Engineer: The target is the Restriction system protein Mrr-like N-terminal domain-containing protein from Candidatus Campbellbacteria.

Target sequence: MNELKTKINDLEKRVIKLEEKILGNKIENKRPKPQSIREFLSTKNINNDRERTLAIAYFFEVVEGNELFNVNDLKKYFSLAKFKAPTNLNDQINKNANFIMEAKDKKEGMKAWTLTDTGEKEVENNLRKENE

Starting nanobody, numbered sequentially along the chain: EVQLVESGGGLVQAGGSLRLSCAASGFTFSSNAMTWYRQAPGKEREWVAAILPSGATYYADSVKGRFTISRDNSKNTVYLQMNSLKPEDTAVYYCNVLVQLEGKPKTQYWGQGTQVTVSS

Predicted complex (target, then binder):
Amino acid sequence: MNELKTKINDLEKRVIKLEEKILGNKIENKRPKPQSIREFLSTKNINNDRERTLAIAYFFEVVEGNELFNVNDLKKYFSLAKFKAPTNLNDQINKNANFIMEAKDKKEGMKAWTLTDTGEKEVENNLRKENE
Amino acid sequence: EVQLVESGGGLVQAGGSLRLSCAASGFTFSSNAMTWYRQAPGKEREWVAAILPSGATYYADSVKGRFTISRDNSKNTVYLQMNSLKPEDTAVYYCNVLVQLEGKPKTQYWGQGTQVTVSS
């Protein structure tokens, strides 16, 4: 596991460097553009990974209508949103303990979570930009 | 108690338009996001569009610019206007809500679906 983590980190650094070289130029990114989640996140006032994790969970659960999420769901959606996922997503979930609760059932053999009513309202009311 | 009833599907030629409706009951409609999904034969169910209580809308890349989701809170109804239809849009379209009723966990509820068939 530590060797795989190291390789993932190295690949991420290489990808960031390549993106920097391409950034100011006409070469189009051929990857699918996950504009729905990026558009959603652009409407929110997000200042750290805790808030970003909460907003991404909201998009997955509420906007797309999925019952439960696990860390793999969040990792996928961080990537779709063009953000580097935190190294420890479980830690970010725990930092959202008032907004995210552990589900009774597992999803794909892993711990799963759902937003509390307070967590949904936090994203809708307190992370929104003015006049959302 | 939650009921979602889709209607408006049918057969249409490529390039045509259809408008789907989903009548909802058994929960506070205006306080919940509403979504459309679709499922083509032999394929996994695919998210299509969502509309939030605020009125904000979101679309899958495959339908963006062609489909428009809307809602009428006075009629407890969500709509999907589908323009410039393609054969790959052929699917059963489902209305969906994720809602927490008193004393229960959050649960997805699905309608029975409405068939959309786009001929070439």

Analyst: Every structure and every effect on binding here is computed from a model's assessment of the interface, and none is measured.

Engineer: What happens with Y58L and L98A in the binder?

Analyst: The pair is predicted to be harmful, so the starting design stays. Binder Y58 in CDR2 rests against target F40 and V63, while L98 in CDR3 lies against target E61 and E67. With both side chains smaller, the mutant cannot be placed reliably. Lost packing is a plausible cause, but either edit could be responsible.

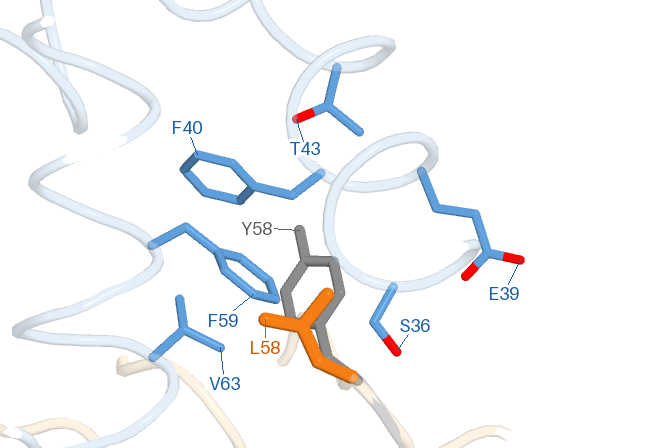
Y58L near target F40 and V63, with the old side chain gray, the new one orange and target residues blue. Throughout, dashed lines are the polar contacts of just the one model drawn; the discussion ignores those that don't recur across predictions.

Engineer: What about Y58E with T107V?

Analyst: Predicted affinity is lower, and neither edit is kept. Glutamate puts a charge where the tyrosine meets hydrophobic target F40 and V63, whereas T107 in CDR3 only grazes target E67. That makes Y58E the likelier culprit, although the edits are not separated and the mutant's docking is uncertain.

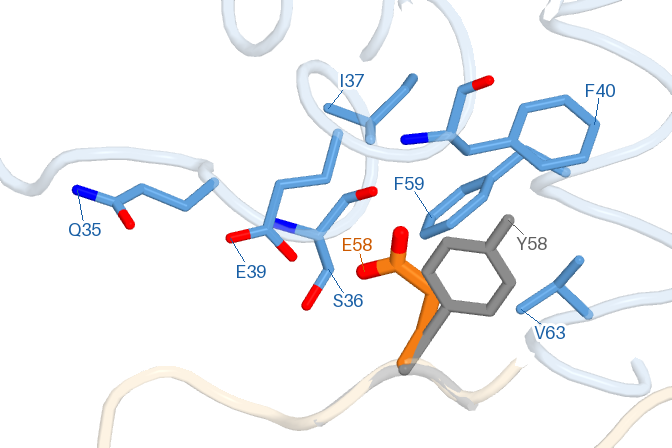
Y58E beside target E39, F40 and V63.

Engineer: And Y58D alone?

Analyst: It is disfavored by the calculation and dropped. No dependable pose emerges, but aspartate is probably too short and polar to replace a ring against target F40 and V63, and nearby target E39 may repel it.

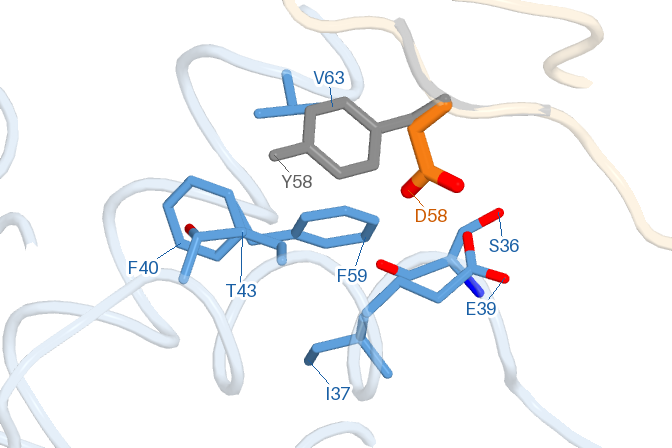
Y58D with target S36, E39, F40 and V63.

Engineer: How does Q108L fare?

Analyst: Its predicted affinity is lower, leaving the starting design in place. Q108 in CDR3 hydrogen-bonds to the backbone of target G65, lies along G65 and E67, and bonds to E67 through its own backbone. Leucine has no side-chain hydrogen bond to offer this loop, which may explain why the mutant finds no convincing placement.

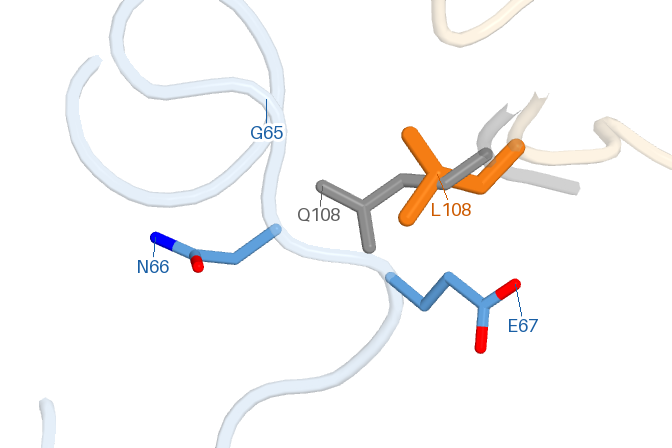
Q108L next to target G65, N66 and E67.

Engineer: What do E102P and Q108R do together?

Analyst: They are predicted to be helpful, making this the best design so far. R108 still lies along target G65 and E67 but now hydrogen-bonds to the backbone of target E61 and N66, a role suited to a long side chain rich in donors. Position 102 in CDR3 has no lasting target contact before or after. The pose shifts, with the backbone of binder S31 gaining a hydrogen bond to target K121 and binder L98 leaving target E67. The contacts point to Q108R, though this mutant alone cannot establish that.

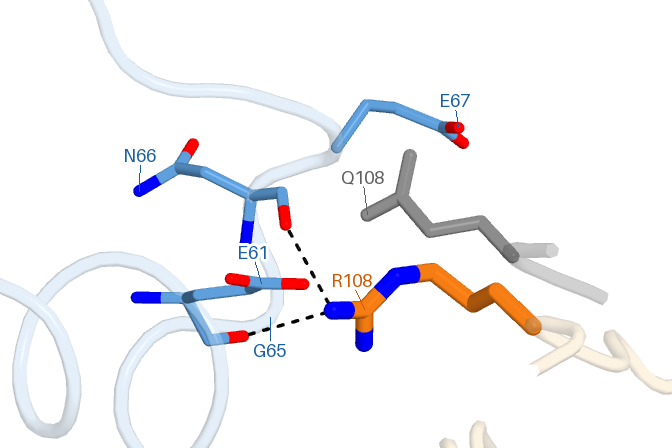
Q108R with target E61, G65, N66 and E67.

Engineer: From there, what about S31G and L98T?

Analyst: The calculation disfavors them, and both are discarded. S31 in CDR1 reaches target K121 through its backbone, which glycine could also do, though it may loosen the loop. Threonine offers less surface than L98 does against target E61. The new pose is too uncertain to show which matters.

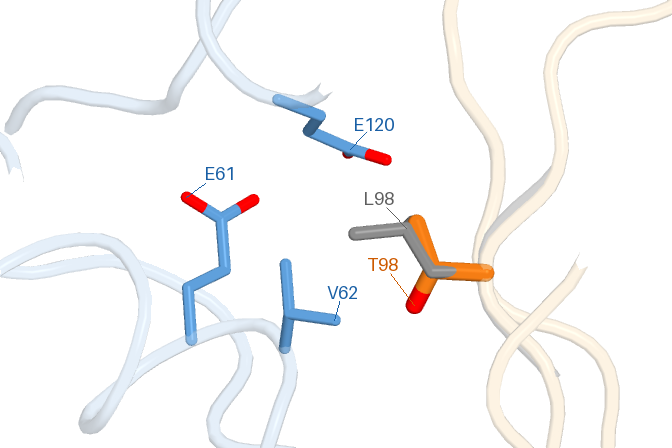
L98T near target E61, V62 and E120.

Engineer: What is the call on L52F?

Analyst: Predicted affinity is far lower, so leucine stays. L52 in CDR2 only brushes target F40, Y58 and V63. A ring might seem suited to that hydrophobic patch, yet the mutant has no reliable placement. Perhaps there is less room than the light contact suggests.

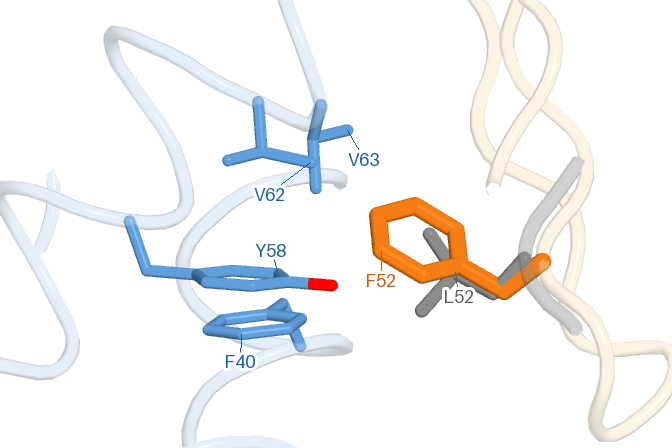
Binder L52F among target F40, Y58, V62 and V63.

Engineer: And binder Y58T with L98R?

Analyst: That mutant is predicted to be very harmful and is set aside. Threonine removes the ring lying against target F40 and V63. Arginine could in principle pair with target E61, which L98 touches, but no trustworthy pose supports that. The loss cannot be divided between the edits.

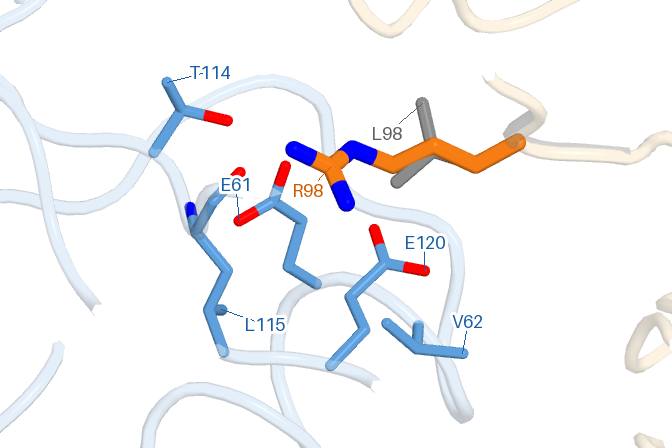
L98R with target E61, V62, L115 and E120.

Engineer: What if P102E restores the original glutamate?

Analyst: It is predicted to be harmless, with about the same result, so the best design so far retains P102. Neither residue holds a steady contact with the target. Since this mutant differs from the start only by Q108R, it suggests that the arginine accounts for the earlier gain.

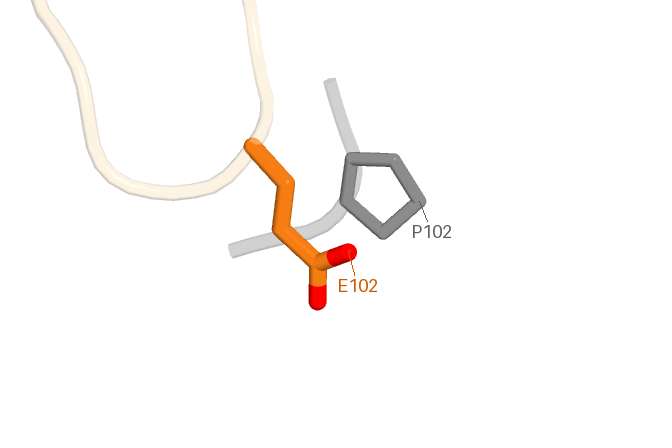
P102E, with no target residue close enough to be drawn.

Engineer: How about Q100R?

Analyst: Predicted affinity is higher, and the edit is carried forward. Q100 in CDR3 simply rests against target D117, whereas R100 forms a salt bridge with it and hydrogen-bonds to the backbone of target L115. Matching that acid with a positive charge probably drives the gain. The pose also shifts: binder K106 settles against target E61, binder S31 loses its bond to target K121, and binder R108 loses its bonds to the backbone of target E61 and N66.

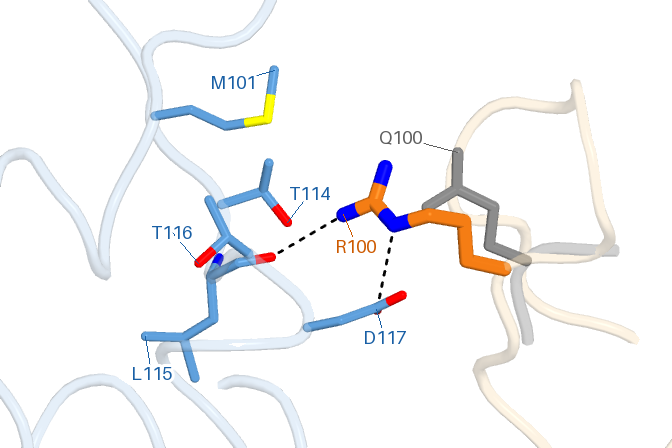
Q100R beside target L115, T116 and D117.

Engineer: What comes of L52P with Y58I in the binder?

Analyst: They are strongly disfavored by the calculation, and neither is kept. Binder L52 skims target F40, Y58, V62 and V63, while binder Y58 sits against target E39, F40 and V63. Proline may distort CDR2, and isoleucine, though hydrophobic, lacks a flat aromatic face. Either could explain why the mutant cannot be docked with confidence.

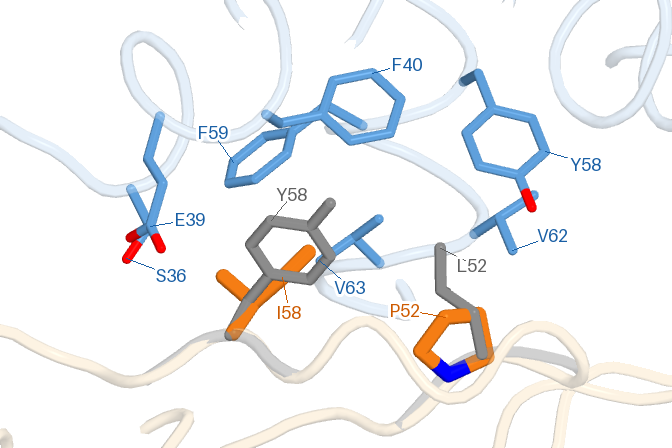
Binder Y58I and L52P near target E39, F40, Y58, V62 and V63.

Engineer: And L52W by itself?

Analyst: It is predicted to be very harmful, so L52 remains. Leucine's glancing contacts with target F40, Y58, V62 and V63 give way to an uncertain pose. Together with L52F, this suggests that the site accommodates bulky rings poorly.

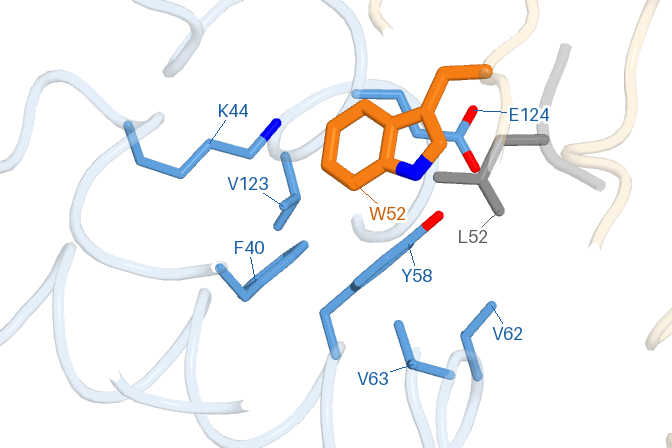
Binder L52W with target F40, Y58, V62, V63 and E124.

Engineer: What does reverting with R108Q do?

Analyst: The calculation favors it, giving a new best design so far. By this stage R108 hydrogen-bonds to the backbone of target G65 and lies against G65 and E67. Glutamine keeps that bond and the E67 contact, while binder framework residue D61 gains a contact with target Q35. These small differences do not clearly explain the gain. Arginine may have lost its advantage when the pose moved with Q100R, so an earlier edit can be worth revisiting.

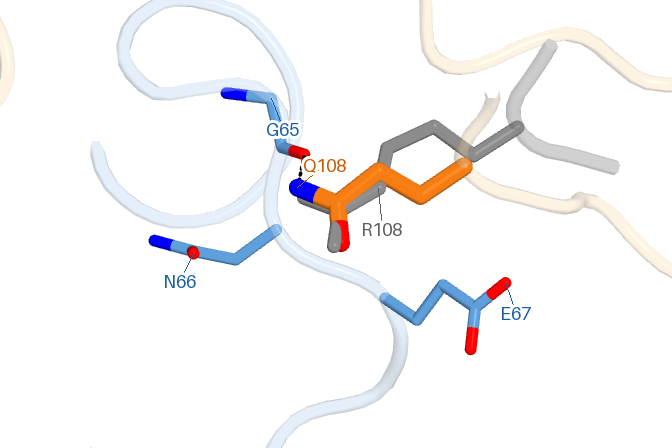
R108Q alongside target G65, N66 and E67.

Engineer: What about T35R with P105Q?

Analyst: This mutant has higher predicted affinity, and both edits are kept. T35 in CDR1 scarcely reaches target V63, E64 and G65. R35 hydrogen-bonds to the backbone of target V62 and V63 and lies against E64 and G65. A target helix ends here, and exposed carbonyls at such an end suit arginine. In CDR3, P105 has no stable contact, whereas Q105 hydrogen-bonds to target D105. Either edit or both may contribute.

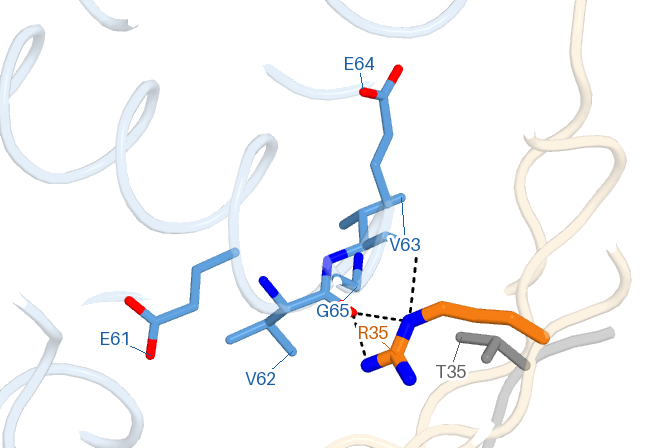
T35R next to target V62, V63, E64 and G65.

Engineer: How do binder Y58R and L98Y fare?

Analyst: Predicted affinity is much lower, and the best design so far is unchanged. Arginine replaces the ring on target F40 and V63 with a flexible, charged chain. Tyrosine adds bulk where L98 already meets target E61, G65 and E67. Lost packing and crowding are both possible, but there is no credible pose to distinguish them.

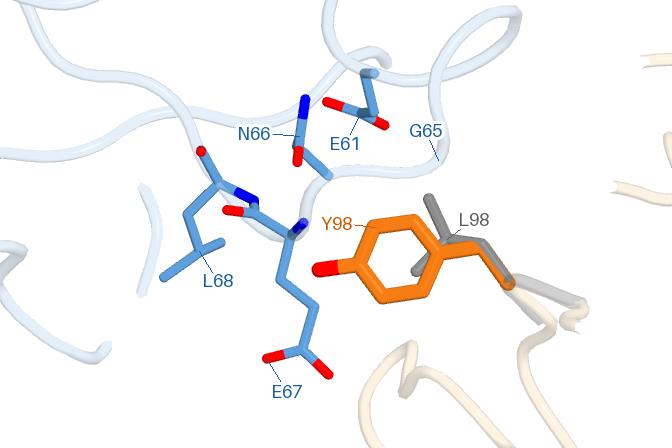
L98Y near target E61, G65 and E67.

Engineer: And P53K with L98G?

Analyst: The pair is predicted to be helpful and is carried forward. P53 in CDR2 has no persistent target contact, but K53 forms a salt bridge with target E124. G98 gives up leucine's contacts with target E61, G65 and E67. As the pose shifts, binder R100 presses against target D117 and gains a salt bridge with E120, binder Y58 picks up target E39, and binder K106 loses its bond to the backbone of target L115. The new charge pair may help, and glycine may allow the binder to resettle, but neither edit is isolated.

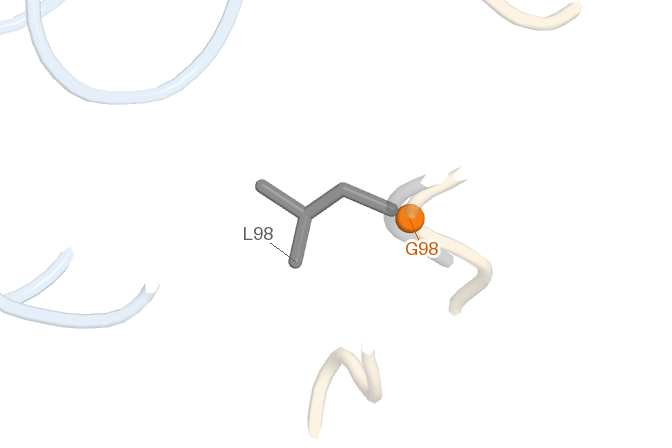
L98G, with no target residue near enough to be drawn.

Engineer: Which design is best overall?

Analyst: The one carrying T35R, P53K, L98G, Q100R, E102P and P105Q. It is strongly favored over the start by the calculation, and its interface is predicted with confidence.

Final sequence: EVQLVESGGGLVQAGGSLRLSCAASGFTFSSNAMRWYRQAPGKEREWVAAILKSGATYYADSVKGRFTISRDNSKNTVYLQMNSLKPEDTAVYYCNVGVRLPGKQKTQYWGQGTQVTVSS

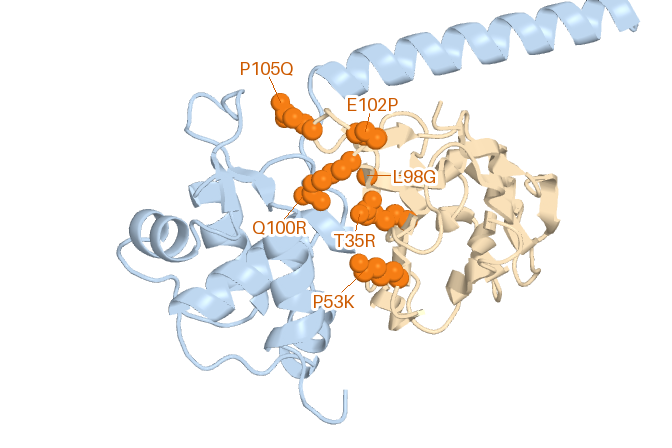
The whole final complex, with the target pale blue, the binder pale orange and side chains that differ from the start as orange spheres.

Engineer: What does this target want from a binder?

Analyst: The predictions favor long, positive side chains placed opposite its acids: binder K53 with target E124, K64 with target E39, R100 with target D117 and E120, and K106 with target E61 and E120. They also favor hydrogen-bond donors facing the target backbone from V62 to E64, supplied by binder R35, Y37 and W47.

At the hydrophobic patch, they favor keeping binder Y58 against target F40 and V63, with binder A50 and W47 also covering V63. Every mutant replacing that tyrosine is disfavored, though only Y58D stands alone. At binder position 52, they favor keeping leucine and avoiding large aromatic rings.

Beside the target loop from G65 to E67, binder position 108 is predicted to do better with a polar donor than with leucine, and the choice between glutamine and arginine depends on the other edits. Binder position 98 can do without a side chain, at least alongside K53, but it never changes alone, so its own preference remains unresolved.